User: The target is the chitin-binding type-2 domain-containing protein from Hermetia illucens.

Target sequence: MAGSKGLLAFAFTLLLSNGIKAYKFEEPKCETAEEHYIMYPASDPRSFYVCLPDGNPRLVECDAGHVFVNDEQVYGCAPFSLWPCNKNVVPIDCSGADRDTLVRAQDPHNYWICAAPNGTPTELPCPDGKGFVKNSTHMGCISWDGWSC

Starting minibinder: MKLKYKAKKEDGEIYAEVEGYEVLELEVSEKEDIGIAILYKFLRDKKTKRIIFVSIVVPLEELN

In silico complex, binder last:
């Protein structure tokens, strides 16, 4: 079993690279004064937690049309247009490629569909507590806890 | 992102300084029921001229 130590090192790397995260979106503990008024991510990207002076975390919605972003060039509640998750979000093309499918909207709670017949585009919300995903394994509304862009 | 900033209110106007940046735009959204304000800022890096967007929470009392 000469490679056992190499497998452990490789396993540690895979664990970290698989995004099994000590940094999942958790309610902050707000235990120190240094945490006061710091914004923390929430599972719904349209919201954030803030630590208040009484030691309680508070879930706060960004203003309409904004999402919480933690990126090198954009931080905090930012307009949908500045959200990196929206980089490849394009208008639905009901005259062509998108006629028979759903398309993600810039608002992560919403999606586009080509209404029948002849495909007038319509933006619809997911149910409360859910956001829209479309990837190689899933298309549809999913609870924010499982949502990712 | 760790920015060193100061914000204050003078004569009814809100100002912000961010180390290493020029403040291009400043908008304020007050959330009175929880006692905070969100300050939205477009910043230009003084060296690279690159523009970034940052919003932060401050206590509403700091803007009085």
């Amino acid at each position: 079993m000469a490679g056992s130590k190499g497998l452990l090192a490789f396993a540690f790397t895979l664990l970290l690279s698989n995004g099994i995260k000590a940094y999942k979106f958790e309610e902050p503990k707000c235990e120190t004064a240094e945490e006061h008024y710091i914004m923390y991510p929430a599972s719904d990207p349209r919201s954030f937690y803030v630590c208040l002076p009484d030691g309680n975390p508070r879930l706060v919605e960004c203003d309409a049309g904004h999402v919480f972003v933690n990126d090198e060039q954009v931080y905090g509640c930012a307009p949908f247009s500045l959200w990196p998750c929206n980089k490849n979000v394009v208008p639905i093309d009901c005259s062509g490629a998108d006629r028979d499918t759903l398309v993600r909207a810039q608002d992560p709670h919403n999606y586009w569909i080509c209404a029948a017949p002849n495909g007038t585009p319509t933006e619809l919300p997911c149910p409360d507590g859910k956001g829209f995903v479309k990837n190689s394994t899933h298309m549809g509304c999913i609870s924010w806890d499982g949502w990712s862009c | 992102m760790k920015l060193k900033y100061k914000a204050k209110k003078e004569d009814g106007e809100i100002y912000a300084e961010v180390e290493g940046y020029e403040v291009l735009e400043l908008e304020v959204s007050e959330k009175e029921d929880i006692g905070i304000a969100i300050l939205y800022k477009f910043l230009r890096d003084k060296k690279t001229k690159r523009i970034i967007f940052v919003s932060i929470v401050v206590p509403l009392e700091e803007l009085n």

Expert: Every structure and every effect on binding here comes from computation, not experiment.

User: Suppose someone swaps in I34M+I52F+F53Q+P59L. Is that a predicted upgrade for binding?

Expert: No, a predicted downgrade, so the starting design remains the reference. Binder Q53 keeps the backbone hydrogen bonds to target Q73 and Y75, but loses the phenylalanine's packing against target P79. F52 and L59 reach additional target residues, and M34 adds a backbone hydrogen bond to target R58. Meanwhile, binder I36 and V57 lose target Y37, and F42 loses target L82. The lost hydrophobic packing may outweigh the gains.

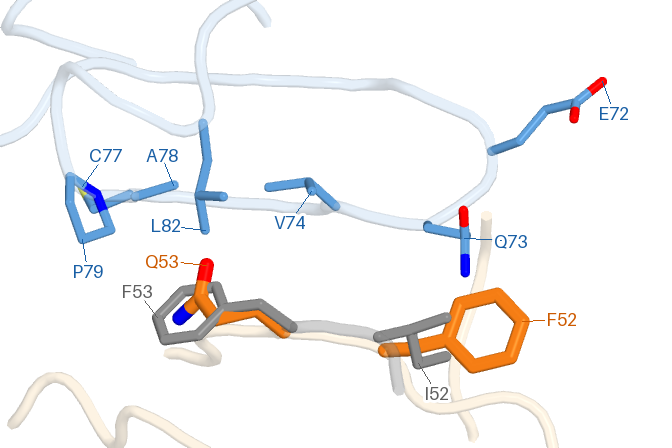
F53Q and I52F near target E72, Q73, P79 and L82, with old side chains gray, new ones orange and target residues blue. Here and below, any dashes link polar atoms that lie close in one sampled model; the discussion ignores those that don't recur across predictions.

User: Is predicted binding lower or higher after Y5R+I34L+R50K?

Expert: Higher, and this candidate becomes the reference. Binder L34 rests on target V60 alone, where isoleucine also touches R58. R5 grazes target H36 and Y37, while K50 gives up a faint contact with target Q73. These small changes don't explain the gain.

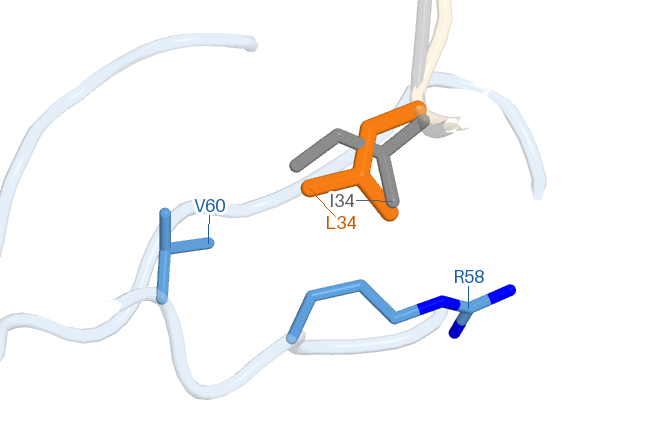
I34L beside target R58 and V60.

User: Is it correct that L34R+I38A+Y40E is expected to outperform the reference?

Expert: Incorrect; it is predicted to underperform badly, with no reliable bound structure. In the reference, binder L34 lies against target V60 and I38 against target F48, while Y40 hydrogen-bonds to target D63 and covers H66 and C77. The mutations strip hydrophobic surface and could put a negative charge near D63, though their effects can't be separated.

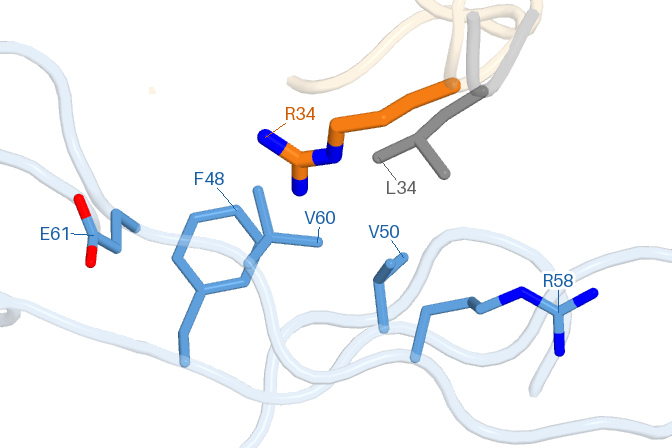
L34R, laid onto the reference pose, near target R58, V60 and E61.

User: Is K31A+Y40W+F53E a predicted upgrade over the reference?

Expert: No, it's a large predicted downgrade, and the binder's placement is uncertain. Alanine cannot make binder K31's salt bridge to target D63, and tryptophan lacks Y40's hydroxyl. Glutamate brings charge where F53 meets the nonpolar target residues A78, P79 and L82. Any of these could contribute.

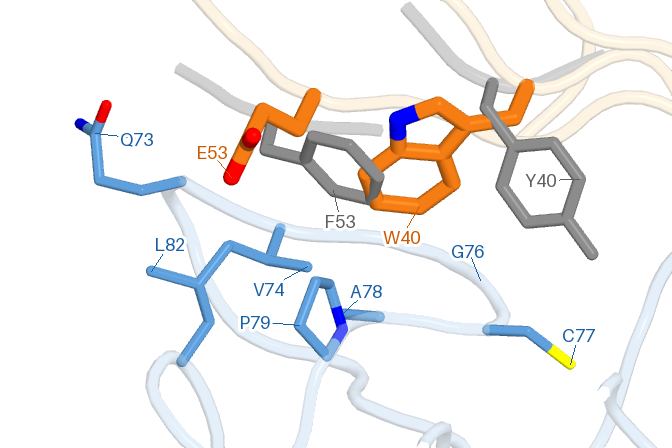
F53E and Y40W near target C77, A78, P79 and L82.

User: Suppose we try R5Y+Y40Q+S55I. Would modelled binding improve?

Expert: No, it falls sharply, and no trustworthy complex emerges. R5Y restores the starting residue, so suspicion falls on the other mutations. Glutamine removes the binder ring that covers target H66 and C77. Isoleucine replaces the small, polar S55, which pairs with the backbone of target Y75 and also hydrogen-bonds to that of C77.

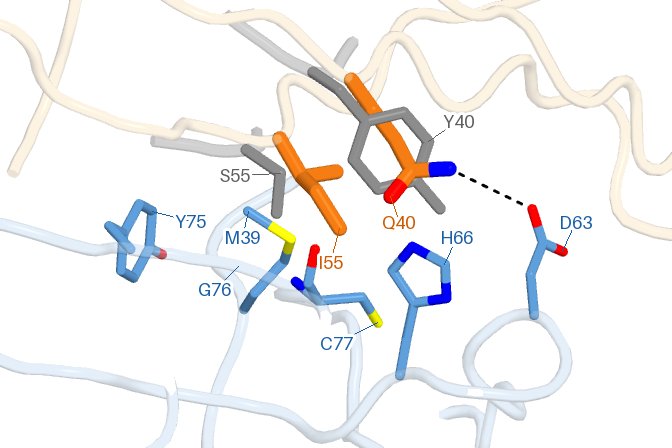
S55I and Y40Q near target D63, H66, Y75 and C77.

User: Does predicted binding go down or up with E17T+E27A+D45N+E61K?

Expert: Up, making this the new reference. None of the original residues holds a steady target contact, and afterward only T17 brushes target K5. The binder shifts, and its K31 gains a hydrogen bond to the backbone of target E61. Shedding negative charge may suit a site containing target E61, D63 and E72, but that is an inference.

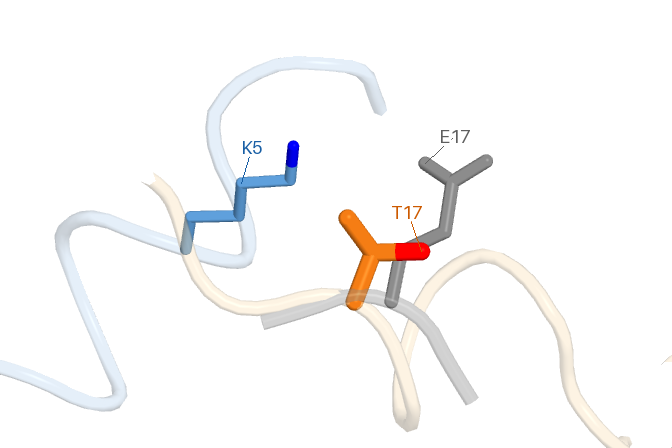
E17T near target K5, with the old binder laid onto the new pose.

User: Is it correct to expect I36L+K50R+S55F to beat the reference?

Expert: Incorrect; predicted binding is far weaker, with no dependable pose. In the reference, binder I36 contacts target Y37, and K50 now contacts target Q73. Their replacements are conservative, whereas S55F puts a large ring where serine sits against the target backbone. Crowding there would also fit the S55I result, although neither mutation is tested alone.

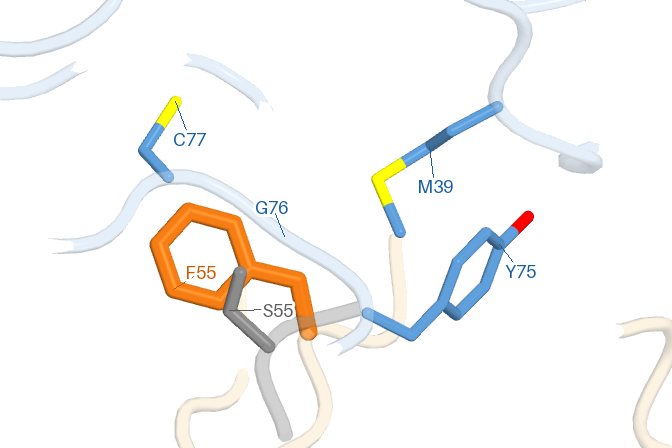
S55F beside target M39, Y75, G76 and C77.

User: Is M1P+L34H+I38V+P59Q an upgrade in the predictions?

Expert: No, it's a predicted downgrade. The shorter V38 no longer reaches target F48, and P1 loses methionine's faint contact with target D63. H34 touches target R58 as well as V60, Q59 stays on target Y37, and binder I36 picks up target V60 as the pose moves. Losing F48 is a plausible cause.

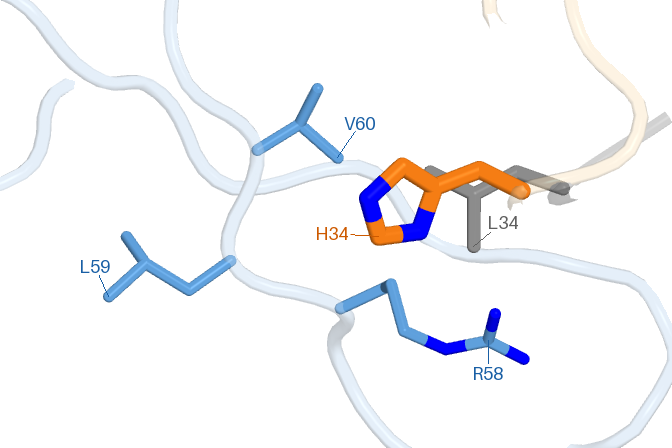
L34H beside target R58, L59 and V60.

User: Suppose someone introduces I14E+I36V+K41R+F42L. Would that help predicted binding?

Expert: No, it's more of a wash, and the reference stays. Binder V36 still meets target Y37, and positions 14 and 41 make no steady target contact either way. L42 loses the phenylalanine's contact with target L82 and binder K31 leaves target V60, while V54 gains target Y75. The lost contacts seem dispensable, or else are compensated.

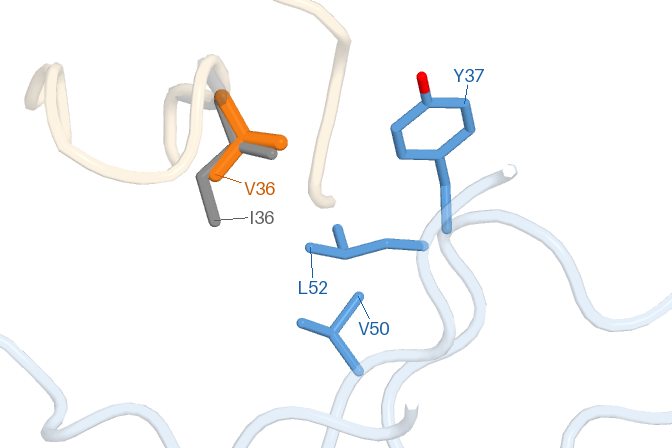
I36V near target Y37, V50 and L52.

User: Is modelled binding lower or higher after I38R alone?

Expert: Much lower in the model. Arginine still lies against target F48, and adds a salt bridge to target D63 and a hydrogen bond to the backbone of target E61. However, binder K31 loses those same polar interactions, and L34 moves from target V60 to R58. The arginine appears to displace an existing partner while bringing charge into a hydrophobic patch, so a new salt bridge need not be a net gain.

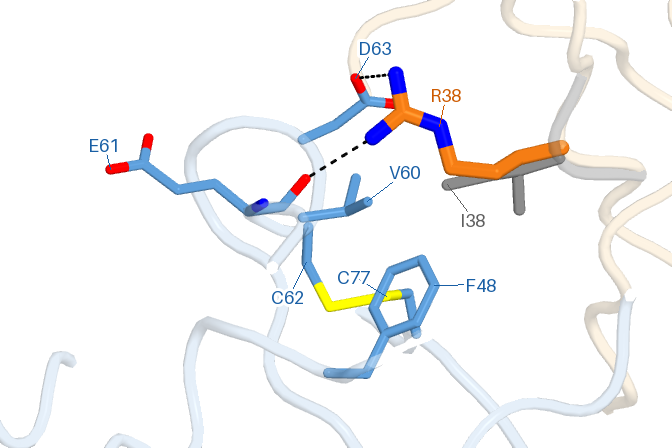
I38R among target F48, V60, E61 and D63.

User: Is it correct that E10Y+K50W+F53Y+P59D outperforms the reference in the predictions?

Expert: Incorrect; it is predicted to underperform. Binder Y53 keeps its backbone bonds but trades target A78 for V74. The pose shifts, and binder K31 loses target V60. W50 stays on target Q73, D59 adds a hydrogen bond to target Y37, and Y10 has no steady contact. Tyrosine's hydroxyl may fit poorly at 53, but the cause isn't isolated.

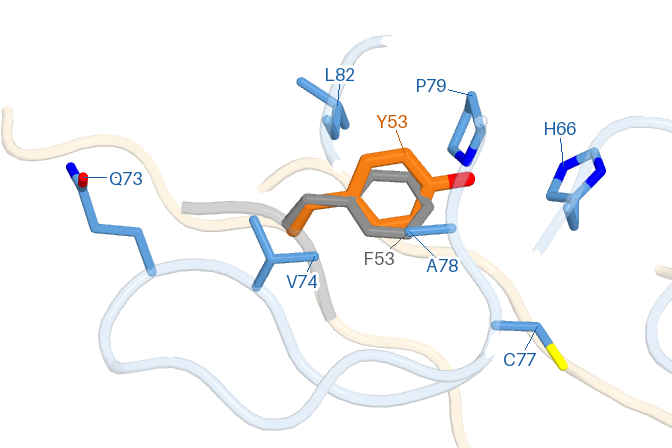
F53Y near target V74, A78, P79 and L82.

User: Is I38W+F53S+V57D expected to be an upgrade?

Expert: No, it's a steep predicted downgrade, without a credible docked structure. Binder V57 normally nestles among target Y37, M39, F48 and V50, an unfriendly setting for aspartate's charge. Serine removes the ring at 53, and tryptophan adds bulk next to target F48. The whole hydrophobic face is probably disturbed.

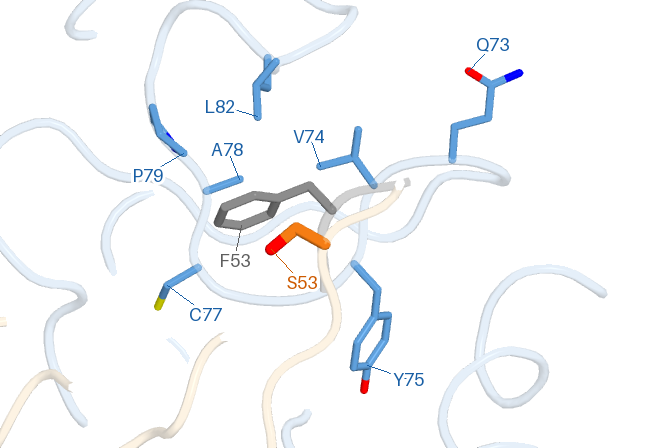
F53S, laid onto the reference pose, near target A78, P79 and L82.

User: Suppose we swap in K2E+S29T+Y40H+F53W. Is that a predicted upgrade?

Expert: No, a major predicted downgrade. Binder W53 adds contacts with target V74 and C77, and T29 keeps the hydrogen bond to target D63. But H40 only skims target C77, losing tyrosine's hold on H66 and D63. E2 loses a light touch on D63, and binder K31's salt bridge breaks in the shifted pose. Weaker anchoring at D63 may matter more than the added packing.

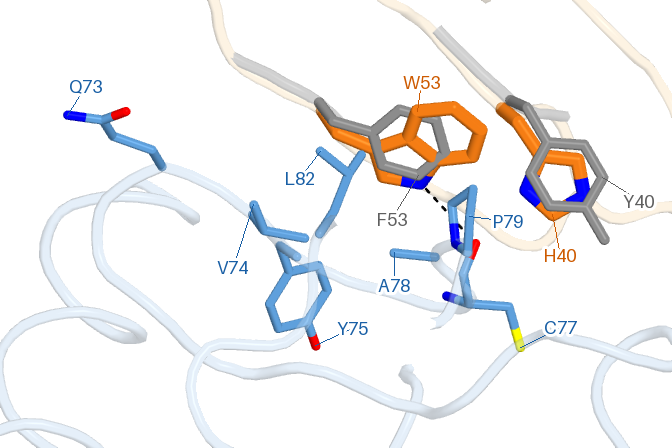
F53W and Y40H near target V74, C77, P79 and L82.

User: Is predicted binding lower or higher after K41M?

Expert: Higher, so this candidate becomes the reference. Neither lysine nor methionine at 41 touches the target steadily. The pose adjusts, letting binder M1 pack against target Y75 and form a backbone hydrogen bond with it, while K31 loses its bond to target E61. The benefit belongs to this mutation but appears indirect.

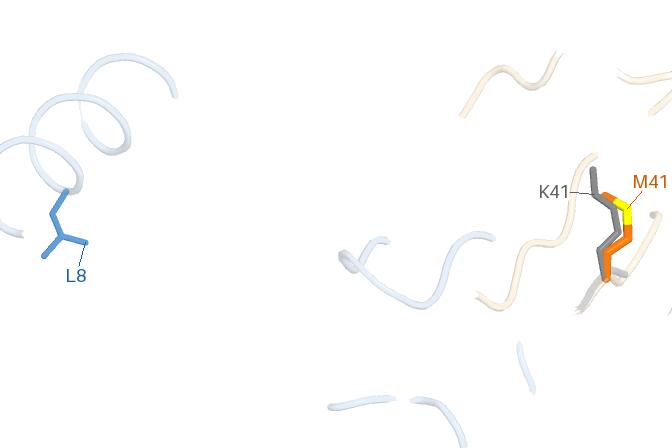
K41M with target L8.

User: Is it correct to say that P59D is expected to outperform the reference?

Expert: Incorrect; predicted performance is on par, and the reference is kept. Aspartate retains proline's packing on target Y37 and adds a hydrogen bond. The cost of pulling a charged group partly out of water may cancel that gain. This also suggests that P59D is not behind the decline with E10Y+K50W+F53Y+P59D.

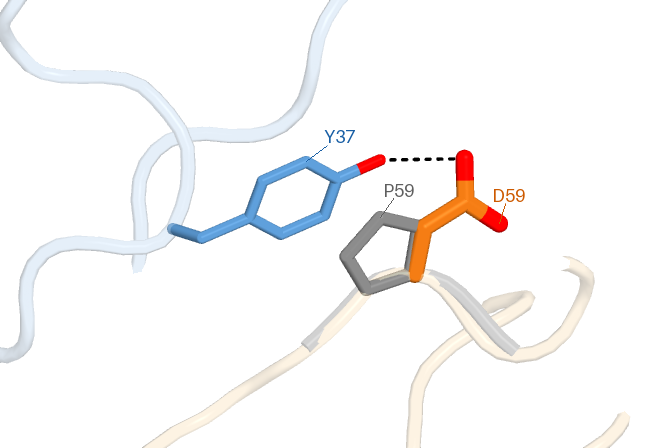
P59D beside target Y37.

User: Is K2R+I36R+I38W+I56V a predicted upgrade over the reference?

Expert: No, it's a large predicted downgrade. Binder R36 gives up target Y37 and sits near target R58, where like charges repel. W38 spreads over target F48, V60 and C77, but the pose shifts, with binder K31 and L34 losing V60 and V57 losing Y37. R2 trades target I38 for a graze of E34, and V56 changes little. Repulsion and crowding are both plausible.

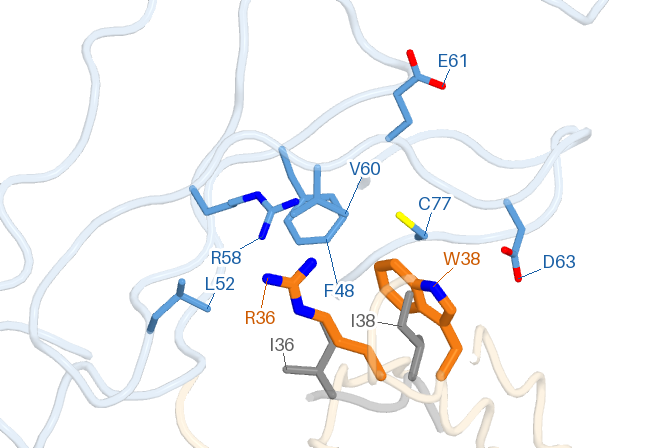
I38W and I36R near target F48, R58, V60 and C77.

User: Suppose someone makes S29A+K31A+I36P. Would predicted binding benefit?

Expert: No, it drops a long way. The alanines remove binder S29's hydrogen bond and K31's salt bridge to target D63, along with K31's packing on target V60. P36 hardly reaches target Y37 and may distort its own strand, and binder Y40 loses target H66. This again points to D63 as an anchor, though the proline could share the blame.

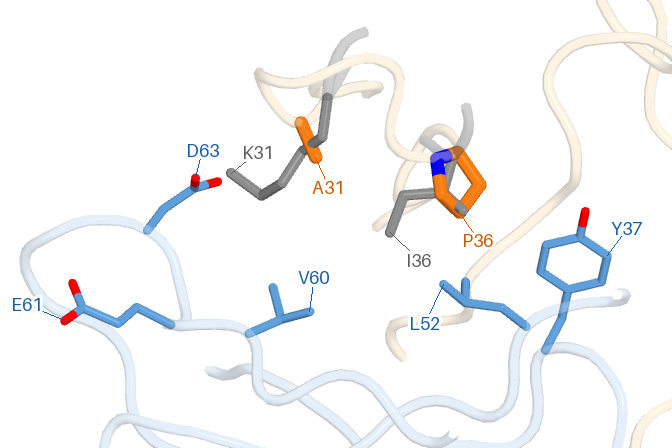
K31A and I36P near target Y37, V60 and D63.

User: Which design is best overall, and what does this target want?

Expert: The best is the K41M candidate, which also carries Y5R+I34L+R50K and E17T+E27A+D45N+E61K. It is predicted to bind far better than the start, with a confidently modelled interface.

Final sequence: MKLKRKAKKEDGEIYATVEGYEVLELAVSEKEDLGIAILYMFLRNKKTKKIIFVSIVVPLKELN

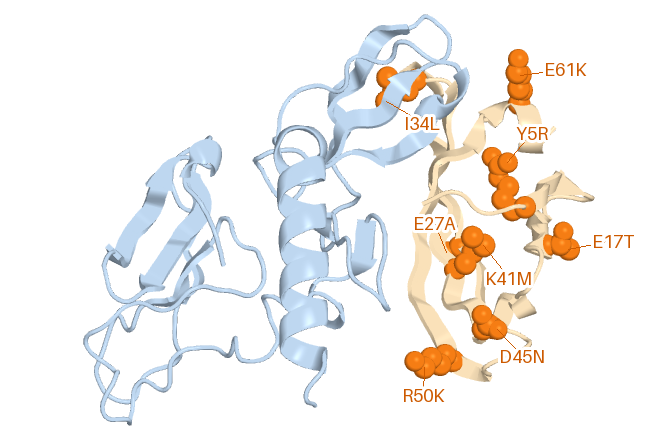
The final complex, with the target pale blue, the binder pale orange and side chains that differ from the start as orange spheres.

The predictions favor keeping the original core, with gains coming from its periphery. Binder F53 and S55 pair through their backbones with target Q73 and Y75. Position 53 does best as phenylalanine, against target A78, P79 and L82, and position 55 as a small serine that also bonds to target C77.

Medium-sized hydrophobic side chains suit the neighboring patch: binder V57 among target Y37, M39, F48 and V50, I38 on F48, L34 on V60, and I36, or possibly valine, on Y37. Target D63 favors polar partners in binder S29, the positive K31 and Y40, whose ring also covers target H66 and C77. Binder position 59 tolerates aspartate.

The predictions argue against arginine at 38, and, less firmly because the mutations come in groups, against charge at 36, 53 or 57, bulk at 38 or 55, replacing Y40, and removing the partners of target D63.